The target is a bacterial haloacid dehalogenase, with the sequence: MSWDQTINQLKSEMDAKHAAREDALKAARSLIQTCSKCIKTIHRNNFAEAQNLLNQAYEQAAEARIQVNEHPEIEYAGYLQDAEKELVEAAGCLALAQNQPLPTYQDLNVNATSYLNGMGECASEMRRFVLDQMRAGNLPEAERLLYHMEEIYDDLTTFDYPDGLTGGLRRTCDALRAVIERTRADLTLTKIQHDLITELKNAKKA

The starting binder is a nanobody (VHH), numbered sequentially along its chain, with the sequence: DVQLQESGGGLVQAGGSLRLSCAASGSISDFGLVGWWRQAPGKEREFVARIFRSGGTALADSVKGRFTISIDSAENTLALQMNRLKPEDTAVYYCFAFSNRAYWGQGTQVTVSS

Modelled complex:
Amino acid sequence: MSWDQTINQLKSEMDAKHAAREDALKAARSLIQTCSKCIKTIHRNNFAEAQNLLNQAYEQAAEARIQVNEHPEIEYAGYLQDAEKELVEAAGCLALAQNQPLPTYQDLNVNATSYLNGMGECASEMRRFVLDQMRAGNLPEAERLLYHMEEIYDDLTTFDYPDGLTGGLRRTCDALRAVIERTRADLTLTKIQHDLITELKNAKKA
Amino acid sequence: DVQLQESGGGLVQAGGSLRLSCAASGSISDFGLVGWWRQAPGKEREFVARIFRSGGTALADSVKGRFTISIDSAENTLALQMNRLKPEDTAVYYCFAFSNRAYWGQGTQVTVSS
């Protein structure tokens, strides 16, 4: 009698935890997909649509948090942290692409680990924007974006804490450093070529 | 637990103005962002405006230059000033607040007659 009641209670509890886990995973996947779509939309210079997608991402982040808050003992933090990292990346990209201030971690209601790593990935993503600006001949904008990549890198490297506390920030910064070095080299070459073309055009003046 | 209550909706002629307010039962400045969404009949809810805790604002392209979002800290309210209203602005307007949870108001009807 007592054993059968105990087993039924445990099954009911495990069913609830399982359902909450599945709901949190679904919400986190939806959030990641929306943020990815947002970033692609920013690359296409459709900032209005990107803003609509980012606002959808806020709703999805709230839904994912409800599932985790209602079942904190299950610890879905890994799924939510990954998804919130993508939210930070998308929000950061939209702000930088429009030359607006970066949102704070309080603005996005994310933890420090998700914010720091998300901004590192935002800065890495800026390489694509820099390349797009260089191809369009907009060297001042390319330089502005590279400056922000370097500024983010410099600030993130000041977080000298154990890897378990920072969620792998050192690896994020190492990847960002490699991206910055490649981007700086590409921009330097493009500027030199642009200056040469300008001098050749001036030399052709009648 | 936070409750949001909109007010200021109504019927207005095209070209007119309305001011929506959203009162919160908790401190509105504690949210990471607060904002306004709207839903026209038969359409999905769409973004109108939001303001970050840090003060940064964003507005939908369809309302830029006509709508202004603000927080009155003394009144603990979120406001949406809507000018040069168009029939296309007809919708139920919802207050939204976001932090560790999302909170929606019940909505207030705005109807713009041509």
């Amino acid at each position: 009698m007592s054993w059968d009641q105990t087993i039924n209670q445990l099954k009911s509890e495990m069913d609830a935890k399982h359902a909450a886990r599945e709901d949190a995973l679904k919400a986190a996947r939806s959030l990641i997909q929306t943020c990815s779509k947002c970033i692609k939309t920013i690359h296409r210079n459709n900032f209005a649509e990107a803003q609509n997608l980012l606002n959808q991402a806020y709703e999805q982040a709230a839904e994912a948090r409800i599932q985790v808050n209602e079942h904190p003992e299950i610890e879905y933090a890994g799924y939510l942290q990954d998804a919130e990292k993508e939210l930070v990346e998308a929000a950061g990209c939209l702000a930088l692409a429009q030359n607006q201030p970066l949102p704070t971690y309080q603005d996005l209601n994310v933890n420090a680990t998700s914010y720091l790593n998300g901004m590192g990935e935002c800065a890495s993503e800026m390489r694509r924007f820099v390349l797009d600006q260089m191809r369009a001949g907009n060297l001042p904008e390319a330089e502005r974006l590279l400056y922000h990549m370097e500024e983010i890198y410099d600030d993130l490297t000041t977080f000298d804490y154990p890897d378990g506390l920072t969620g792998g920030l050192r690896r994020t910064c190492d990847a960002l450093r490699a991206v910055i070095e490649r981007t700086r080299a590409d921009l330097t070459l493009t500027k030199i070529q642009h200056d040469l073309i300008t001098e050749l055009k001036n030399a052709k003046k009648a | 637990d936070v409750q949001l209550q909109e007010s200021g909706g109504g019927l207005v002629q095209a070209g007119g103005s309305l001011r929506l307010s959203c009162a919160a039962s908790g401190s509105i400045s504690d949210f990471g962002l607060v904002g306004w969404w709207r839903q026209a009949p038969g359409k999905e809810r769409e973004f109108v405006a939001r303001i970050f805790r840090s003060g940064g604002t964003a507005l939908a392209d369809s309302v830029k230059g006509r709508f202004t979002i603000s927080i009155d800290s003394a009144e603990n309210t979120l406001a949406l000033q809507m000018n040069r209203l168009k029939p296309e602005d007809t919708a139920v307007y919802y207050c939204f607040a976001f932090s560790n949870r999302a909170y929606w108001g019940q909505g207030t009807q705005v109807t713009v007659s041509s």

No binding measurements enter this account; all structures and outcomes are computed predictions.

Round 1 mutates the starting binder from F to W at position 52, A to V at position 58 and F to H at position 98. This variant is predicted to be a far weaker binder than the template (the best design so far), which is kept. In the template, binder F52 lies against target Y58, P103, D107 and L108, binder F98 against target A61, A62, R65 and N109, and binder A58 grazes target Q51. The variant cannot be placed reliably on the target, so the loss cannot be traced to any one mutation.

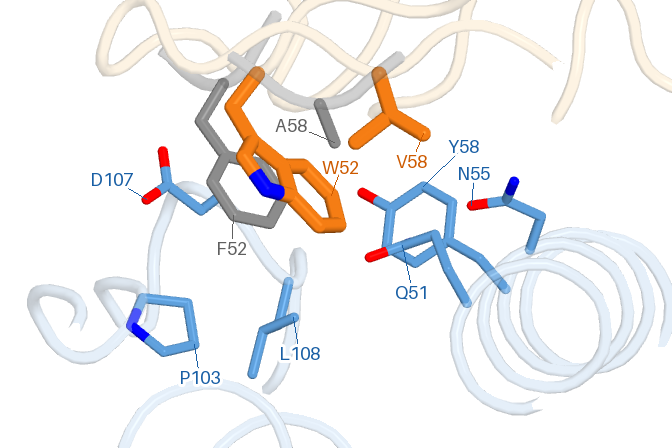
F to W at position 52 and A to V at position 58, with old side chains gray, new ones orange and target residues, including Q51, Y58 and D107, blue. These views use one predicted model apiece and draw its polar contacts as dashes; the text counts only contacts that most of the models share.

In round 2, introducing G to L at position 32 is expected to lower binding sharply. Binder G32 makes only marginal contact with target Q106 and D107, and no dependable complex emerges with leucine in its place. A branched hydrocarbon side chain may be a poor match for this polar stretch of the target. The mutation is dropped.

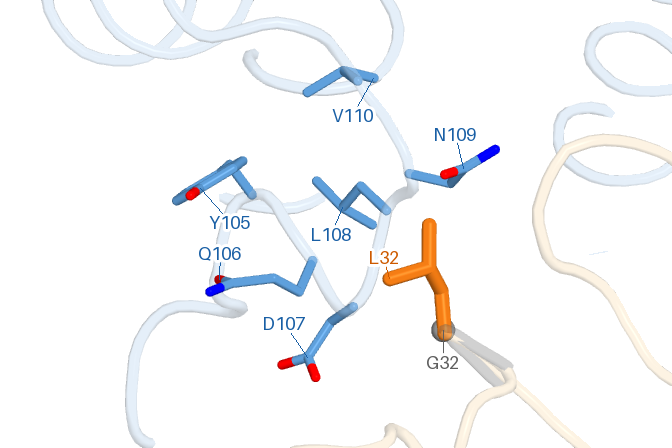
G to L at position 32, overlaid on the template's pose beside target Q106, D107 and N109.

Round 3 combines A to V at position 58 with A to L at position 102. The modelled complex holds together much less tightly than that of the template. Binder A58 and A102 just reach target Q51 and A62, respectively, and enlarging both leaves the binding mode uncertain. Such light contacts do not explain so large a loss. Both alanines stay.

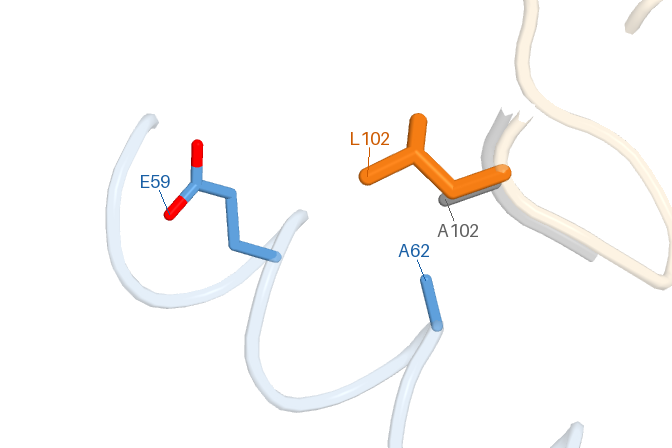
A to L at position 102, near target E59 and A62.

Round 4 tests F to G at position 52 and R to F at position 53. According to the model, the pair likely diminishes binding greatly. Glycine removes the ring that rests on target Y58, P103, D107 and L108, while the second mutation replaces a residue whose backbone hydrogen-bonds to target D107. Lost packing and a more flexible CDR2 loop are plausible causes, but the variant has no trustworthy pose to confirm either. The template is unchanged.

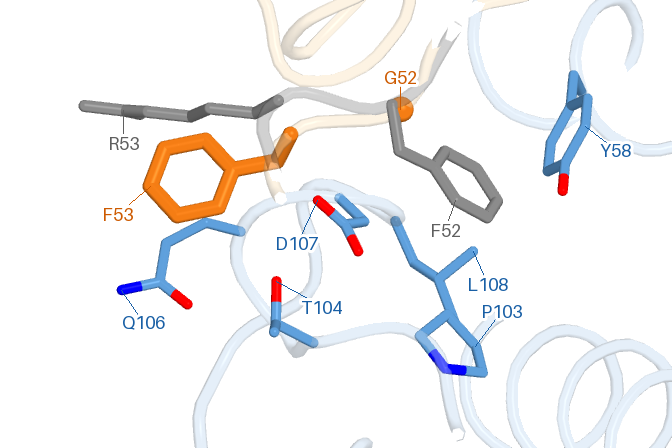
F to G at position 52 and R to F at position 53, overlaid on the template's pose with target Y58, P103 and D107.

Round 5 introduces S to I at position 54, F to Y at position 98 and S to M at position 99. The variant is computed to be a much weaker binder and is set aside. Binder S54 hydrogen-bonds to target D107 through both backbone and side chain, F98 packs around target A62 and R65, and the backbone of S99 bonds to target N109. Isoleucine cannot reproduce the bond made by the serine hydroxyl, which may contribute, although the new contacts are unresolved.

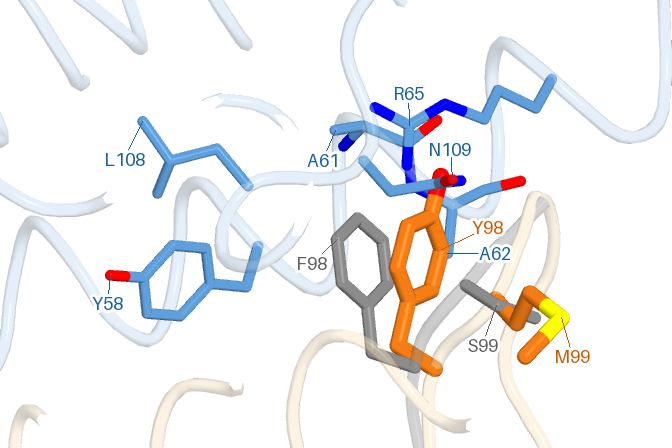
F to Y at position 98 and S to M at position 99, overlaid on the template's pose with target A62, R65 and N109.

In round 6, introducing S to R at position 54 and F to V at position 98 is predicted to lower binding substantially. A long cation replaces the small hydroxyl beside target D107, and valine probably cannot span the surface from target A61 to N109 as phenylalanine does. No credible pose results, so any attraction between arginine and aspartate appears insufficient to support the pair. Neither mutation is retained.

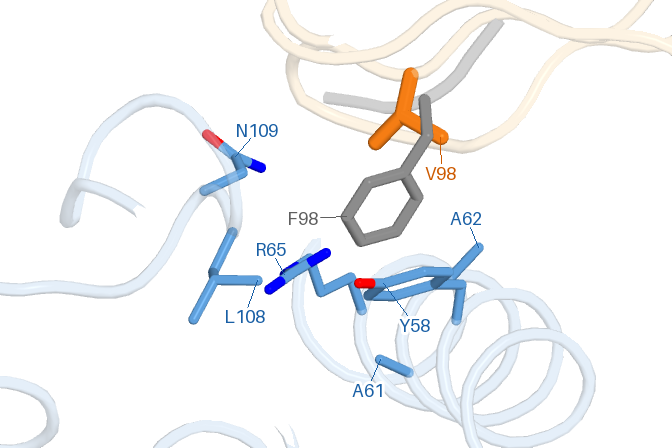
F to V at position 98, overlaid on the template's pose with target A61, A62, R65 and N109.

Round 7 makes three mutations: G to I at position 32, L to F at position 33 and A to L at position 102. The complex is predicted to be far less tight, and the template stands. Binder L33 rests on target Y58, whereas G32 and A102 hardly engage the target. The variant's placement is uncertain. Isoleucine may share the difficulty of leucine in round 2, but the other mutations could also contribute.

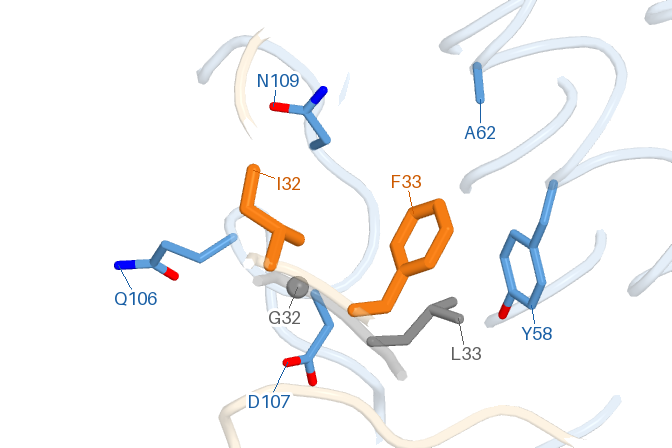
G to I at position 32 and L to F at position 33, near target Y58, Q106 and D107.

Round 8 tests S to D at position 54. The model indicates that this likely diminishes binding by a wide margin. The binder's serine is a hydrogen-bond partner of target D107, whereas aspartate lacks the hydroxyl donor and would bring a second negative charge alongside it. Repulsion and a lost bond are a reasonable inference, though no reliable structure shows them. Serine is kept.

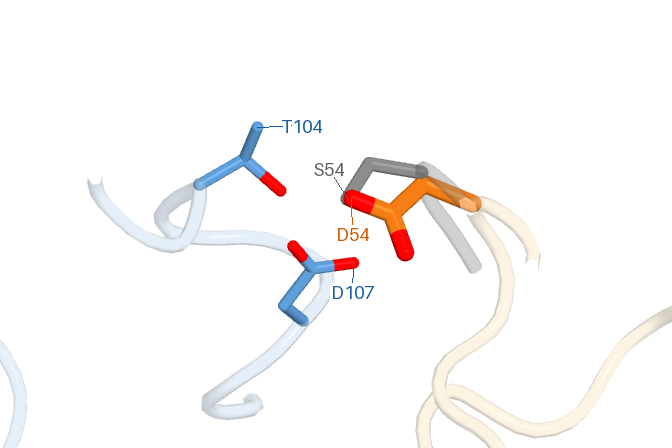
S to D at position 54, beside target T104 and D107.

Round 9 tests S to D at position 99. This variant is predicted to be a stronger binder than the template. Binder D99 preserves the backbone hydrogen bond to target N109, and the gains appear elsewhere: binder N100 hydrogen-bonds to target N109, binder F98 reaches target L108, and the backbone of binder F47 bonds to target N52. The benefit therefore seems indirect, perhaps arising from a shift in how CDR3 sits. The variant becomes the template.

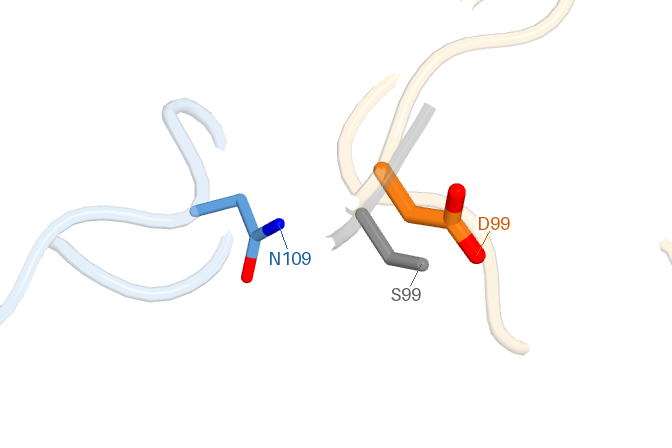
S to D at position 99, beside target N109.

In round 10, introducing R to K at position 53, S to F at position 54 and F to H at position 96 is expected to lower binding severely. In the template, binder R53 and S54 both hydrogen-bond to target D107, and binder F96 lies against target Y58 and E59. The variant adopts no well-defined pose. Losing the hydroxyl at 54 or making the ring at 96 more polar could each be costly, and the template remains that of round 9.

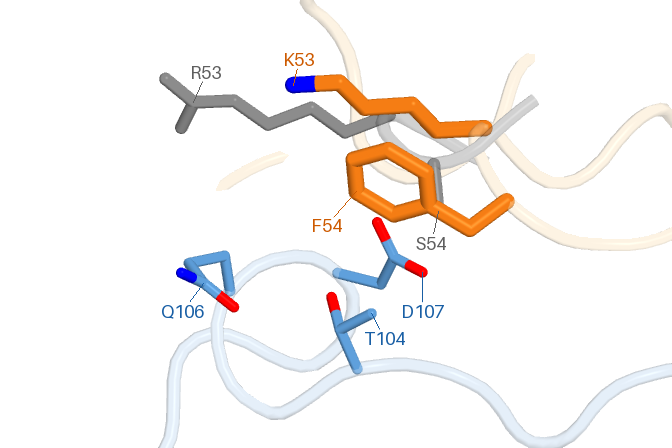
S to F at position 54 and R to K at position 53, near target T104, Q106 and D107.

Round 11 combines G to L at position 32, R to M at position 50 and A to V at position 58. The computed complex is much less tight, and the mutations are discarded. All three original residues are peripheral, with binder G32 skimming target Q106 and D107, and binder R50 and A58 skimming target Q51 and Q100. The new contacts cannot be assigned, but the leucine, unfavorable on its own in round 2, may be enough to account for the loss.

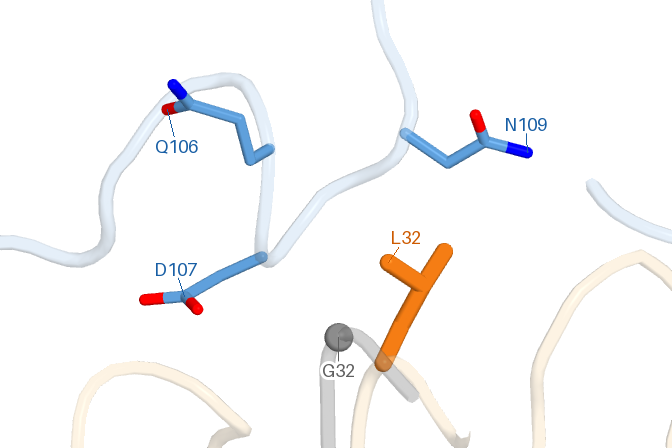
G to L at position 32, near target Q106, D107 and N109.

Round 12 pairs F to Y at position 98 with N to D at position 100. According to the model, this likely enhances binding. Binder Y98 keeps the ring's packing against target Y58, L108 and N109, gives up contact with A62, and adds hydrogen bonds to target R65 and the backbone of L108. Binder D100 bonds to target N109 as the asparagine does. The tyrosine hydroxyl is an appealing explanation, though it is not tested apart from the new charge. Its presence here also suggests that the loss in round 5 owes more to the accompanying mutations or the earlier template. Both mutations are carried forward.

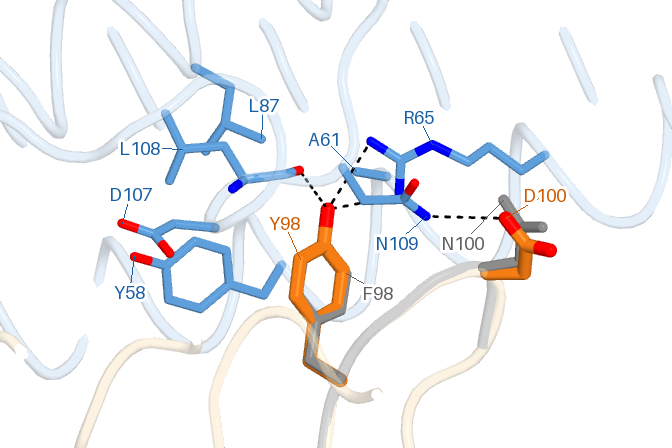
F to Y at position 98 and N to D at position 100, with target Y58, R65, L108 and N109.

Round 13 tests F to N at position 52 and R to K at position 53. The variant is predicted to be a far weaker binder and is not adopted. Binder F52 covers target P103 and D107, and the backbone of R53 bonds to that same aspartate. Lysine could in principle keep both this bond and the positive charge, so suspicion falls on the lost ring, but without a settled pose the two effects remain entangled.

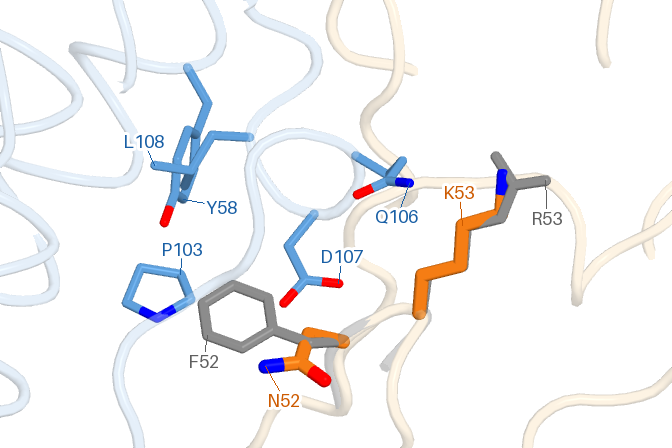
F to N at position 52 and R to K at position 53, overlaid on the template's pose with target P103, D107 and L108.

In round 14, introducing G to N at position 32 and F to L at position 52 is predicted to lower binding steeply. Binder N32 gains a hydrogen bond to the backbone of target Q106 and lies against D107 and N109, while binder L52 still meets target P103 and D107. Farther away, binder F96 loses target Y58 and binder Y98 loses target L108. The pair may shift the nanobody enough to loosen CDR3 packing. The round 12 template is kept.

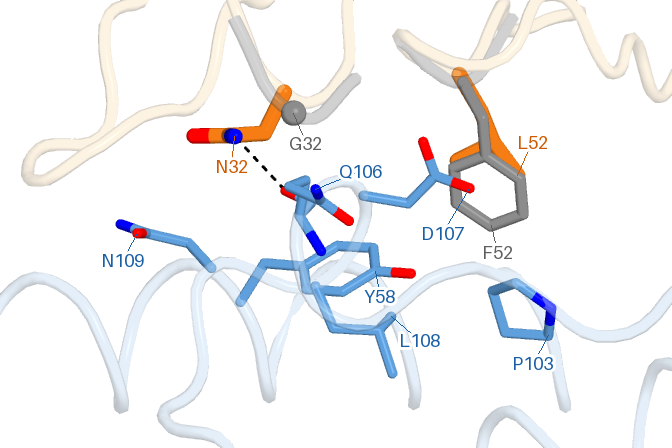
F to L at position 52 and G to N at position 32, with target P103, Q106, D107 and N109.

Round 15 combines G to N at position 32, R to I at position 53 and D to G at position 99. The modelled complex is tighter than that of the template. Binder N32 again bonds to the backbone of target Q106 and contacts N109. Binder I53 trades the backbone bond to target D107 for packing against Q106, and binder G99 retains the backbone bonds to target R65 and N109, which need no side chain. Binder F52 and Y98 pick up target L108 and A62, respectively, although binder F96 loses target Y58. No single mutation can be credited, but the result points toward leucine at 52 as the liability in round 14. All three mutations enter the template.

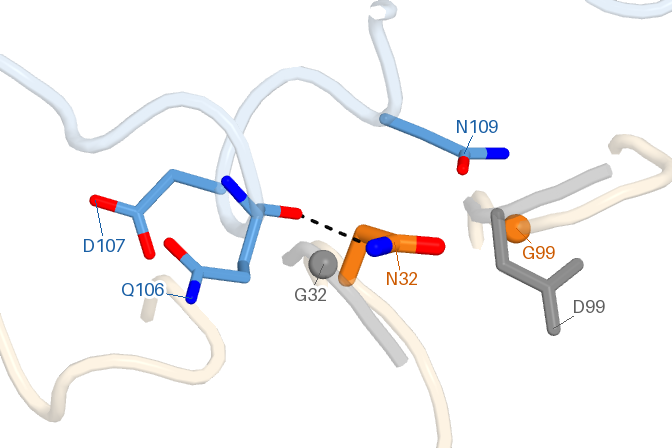
D to G at position 99 and G to N at position 32, with target Q106, D107 and N109.

Round 16 tests R to W at position 50, Y to V at position 98 and R to Y at position 101. The model suggests that these likely diminish binding greatly. Valine lacks both the ring and the hydroxyl of binder Y98. Binder R101 rests on target I66 and forms a salt bridge with E70 that neutral tyrosine cannot make, while binder R50 only brushes target Q51. Either CDR3 mutation could explain the loss, but the variant cannot be positioned with confidence. The template stands.

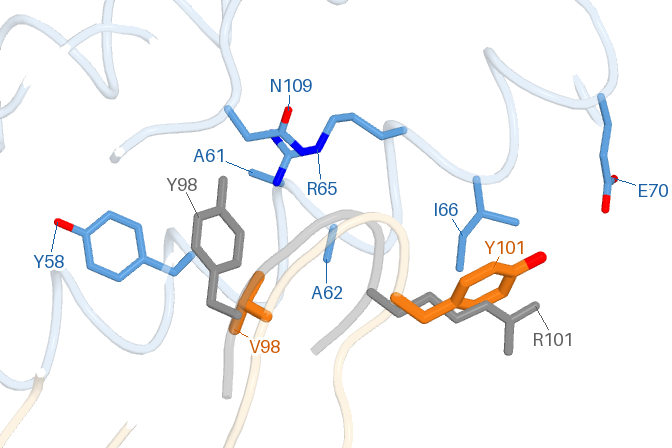
Y to V at position 98 and R to Y at position 101, with target Y58, R65, I66 and E70.

Round 17 pairs L to Y at position 33 with F to L at position 52. This variant is predicted to be a much weaker binder and is not kept. Binder Y33 stays against target Y58 and adds a hydrogen bond to Q51, and binder I53 gains a backbone bond to target D107. However, binder L52 touches only target D107, losing P103 and L108, and binder D100 loses its bond to target N109. The added hydrogen bonds apparently do not compensate, and, as in round 14, leucine may be an inadequate substitute for the ring.

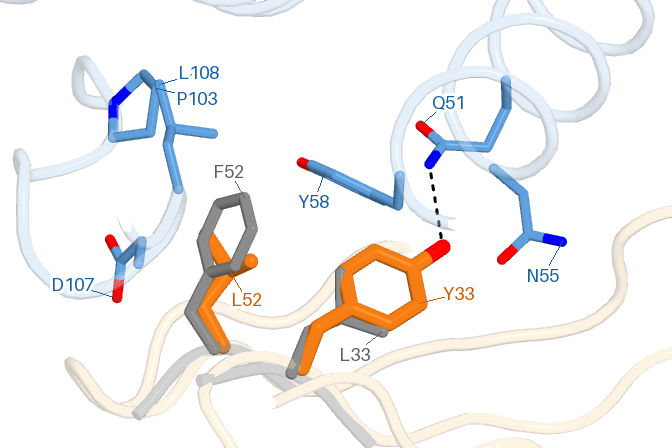
F to L at position 52 and L to Y at position 33, with target Q51, Y58, P103 and L108.

The best design overall is that of round 15, which has a confidently modelled interface and is predicted to bind far more strongly than the starting nanobody. Relative to the start, it carries G to N at position 32, R to I at position 53, F to Y at position 98, S to G at position 99 and N to D at position 100.

Its sequence is: DVQLQESGGGLVQAGGSLRLSCAASGSISDFNLVGWWRQAPGKEREFVARIFISGGTALADSVKGRFTISIDSAENTLALQMNRLKPEDTAVYYCFAYGDRAYWGQGTQVTVSS

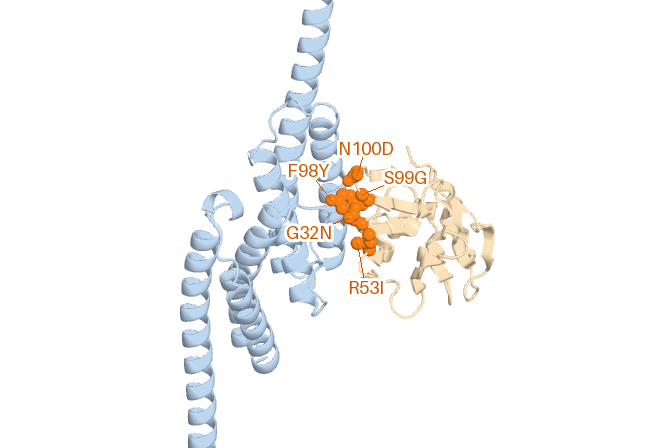
The whole final complex, with the target pale blue, the binder pale orange and side chains that differ from the start as orange spheres.

The predictions favor a binder that engages both the target's helical face from Q51 to E70 and its segment from P103 to N109. A tyrosine at binder position 98 bridges the two through packing and hydrogen bonds. Along the second segment, the favored binder residues are phenylalanine at 52 for packing, serine at 54 to bond with target D107, and, in combination, asparagine at 32 and isoleucine at 53 beside target Q106. Binder position 99 bonds through its backbone, and position 100 offers a polar partner to target N109. On the helical face, binder L33, W37, F47, F96 and W104 supply hydrophobic and aromatic packing, and binder R101 pairs with target E70.

The predictions argue most directly against leucine at binder position 32 and aspartate at 54, each tested alone. On the less specific evidence of combined mutations, they also disfavor replacing binder F52, shrinking the aromatic residue at 98, removing the charge at 101, and adding bulk at 33, 54, 58 or 102.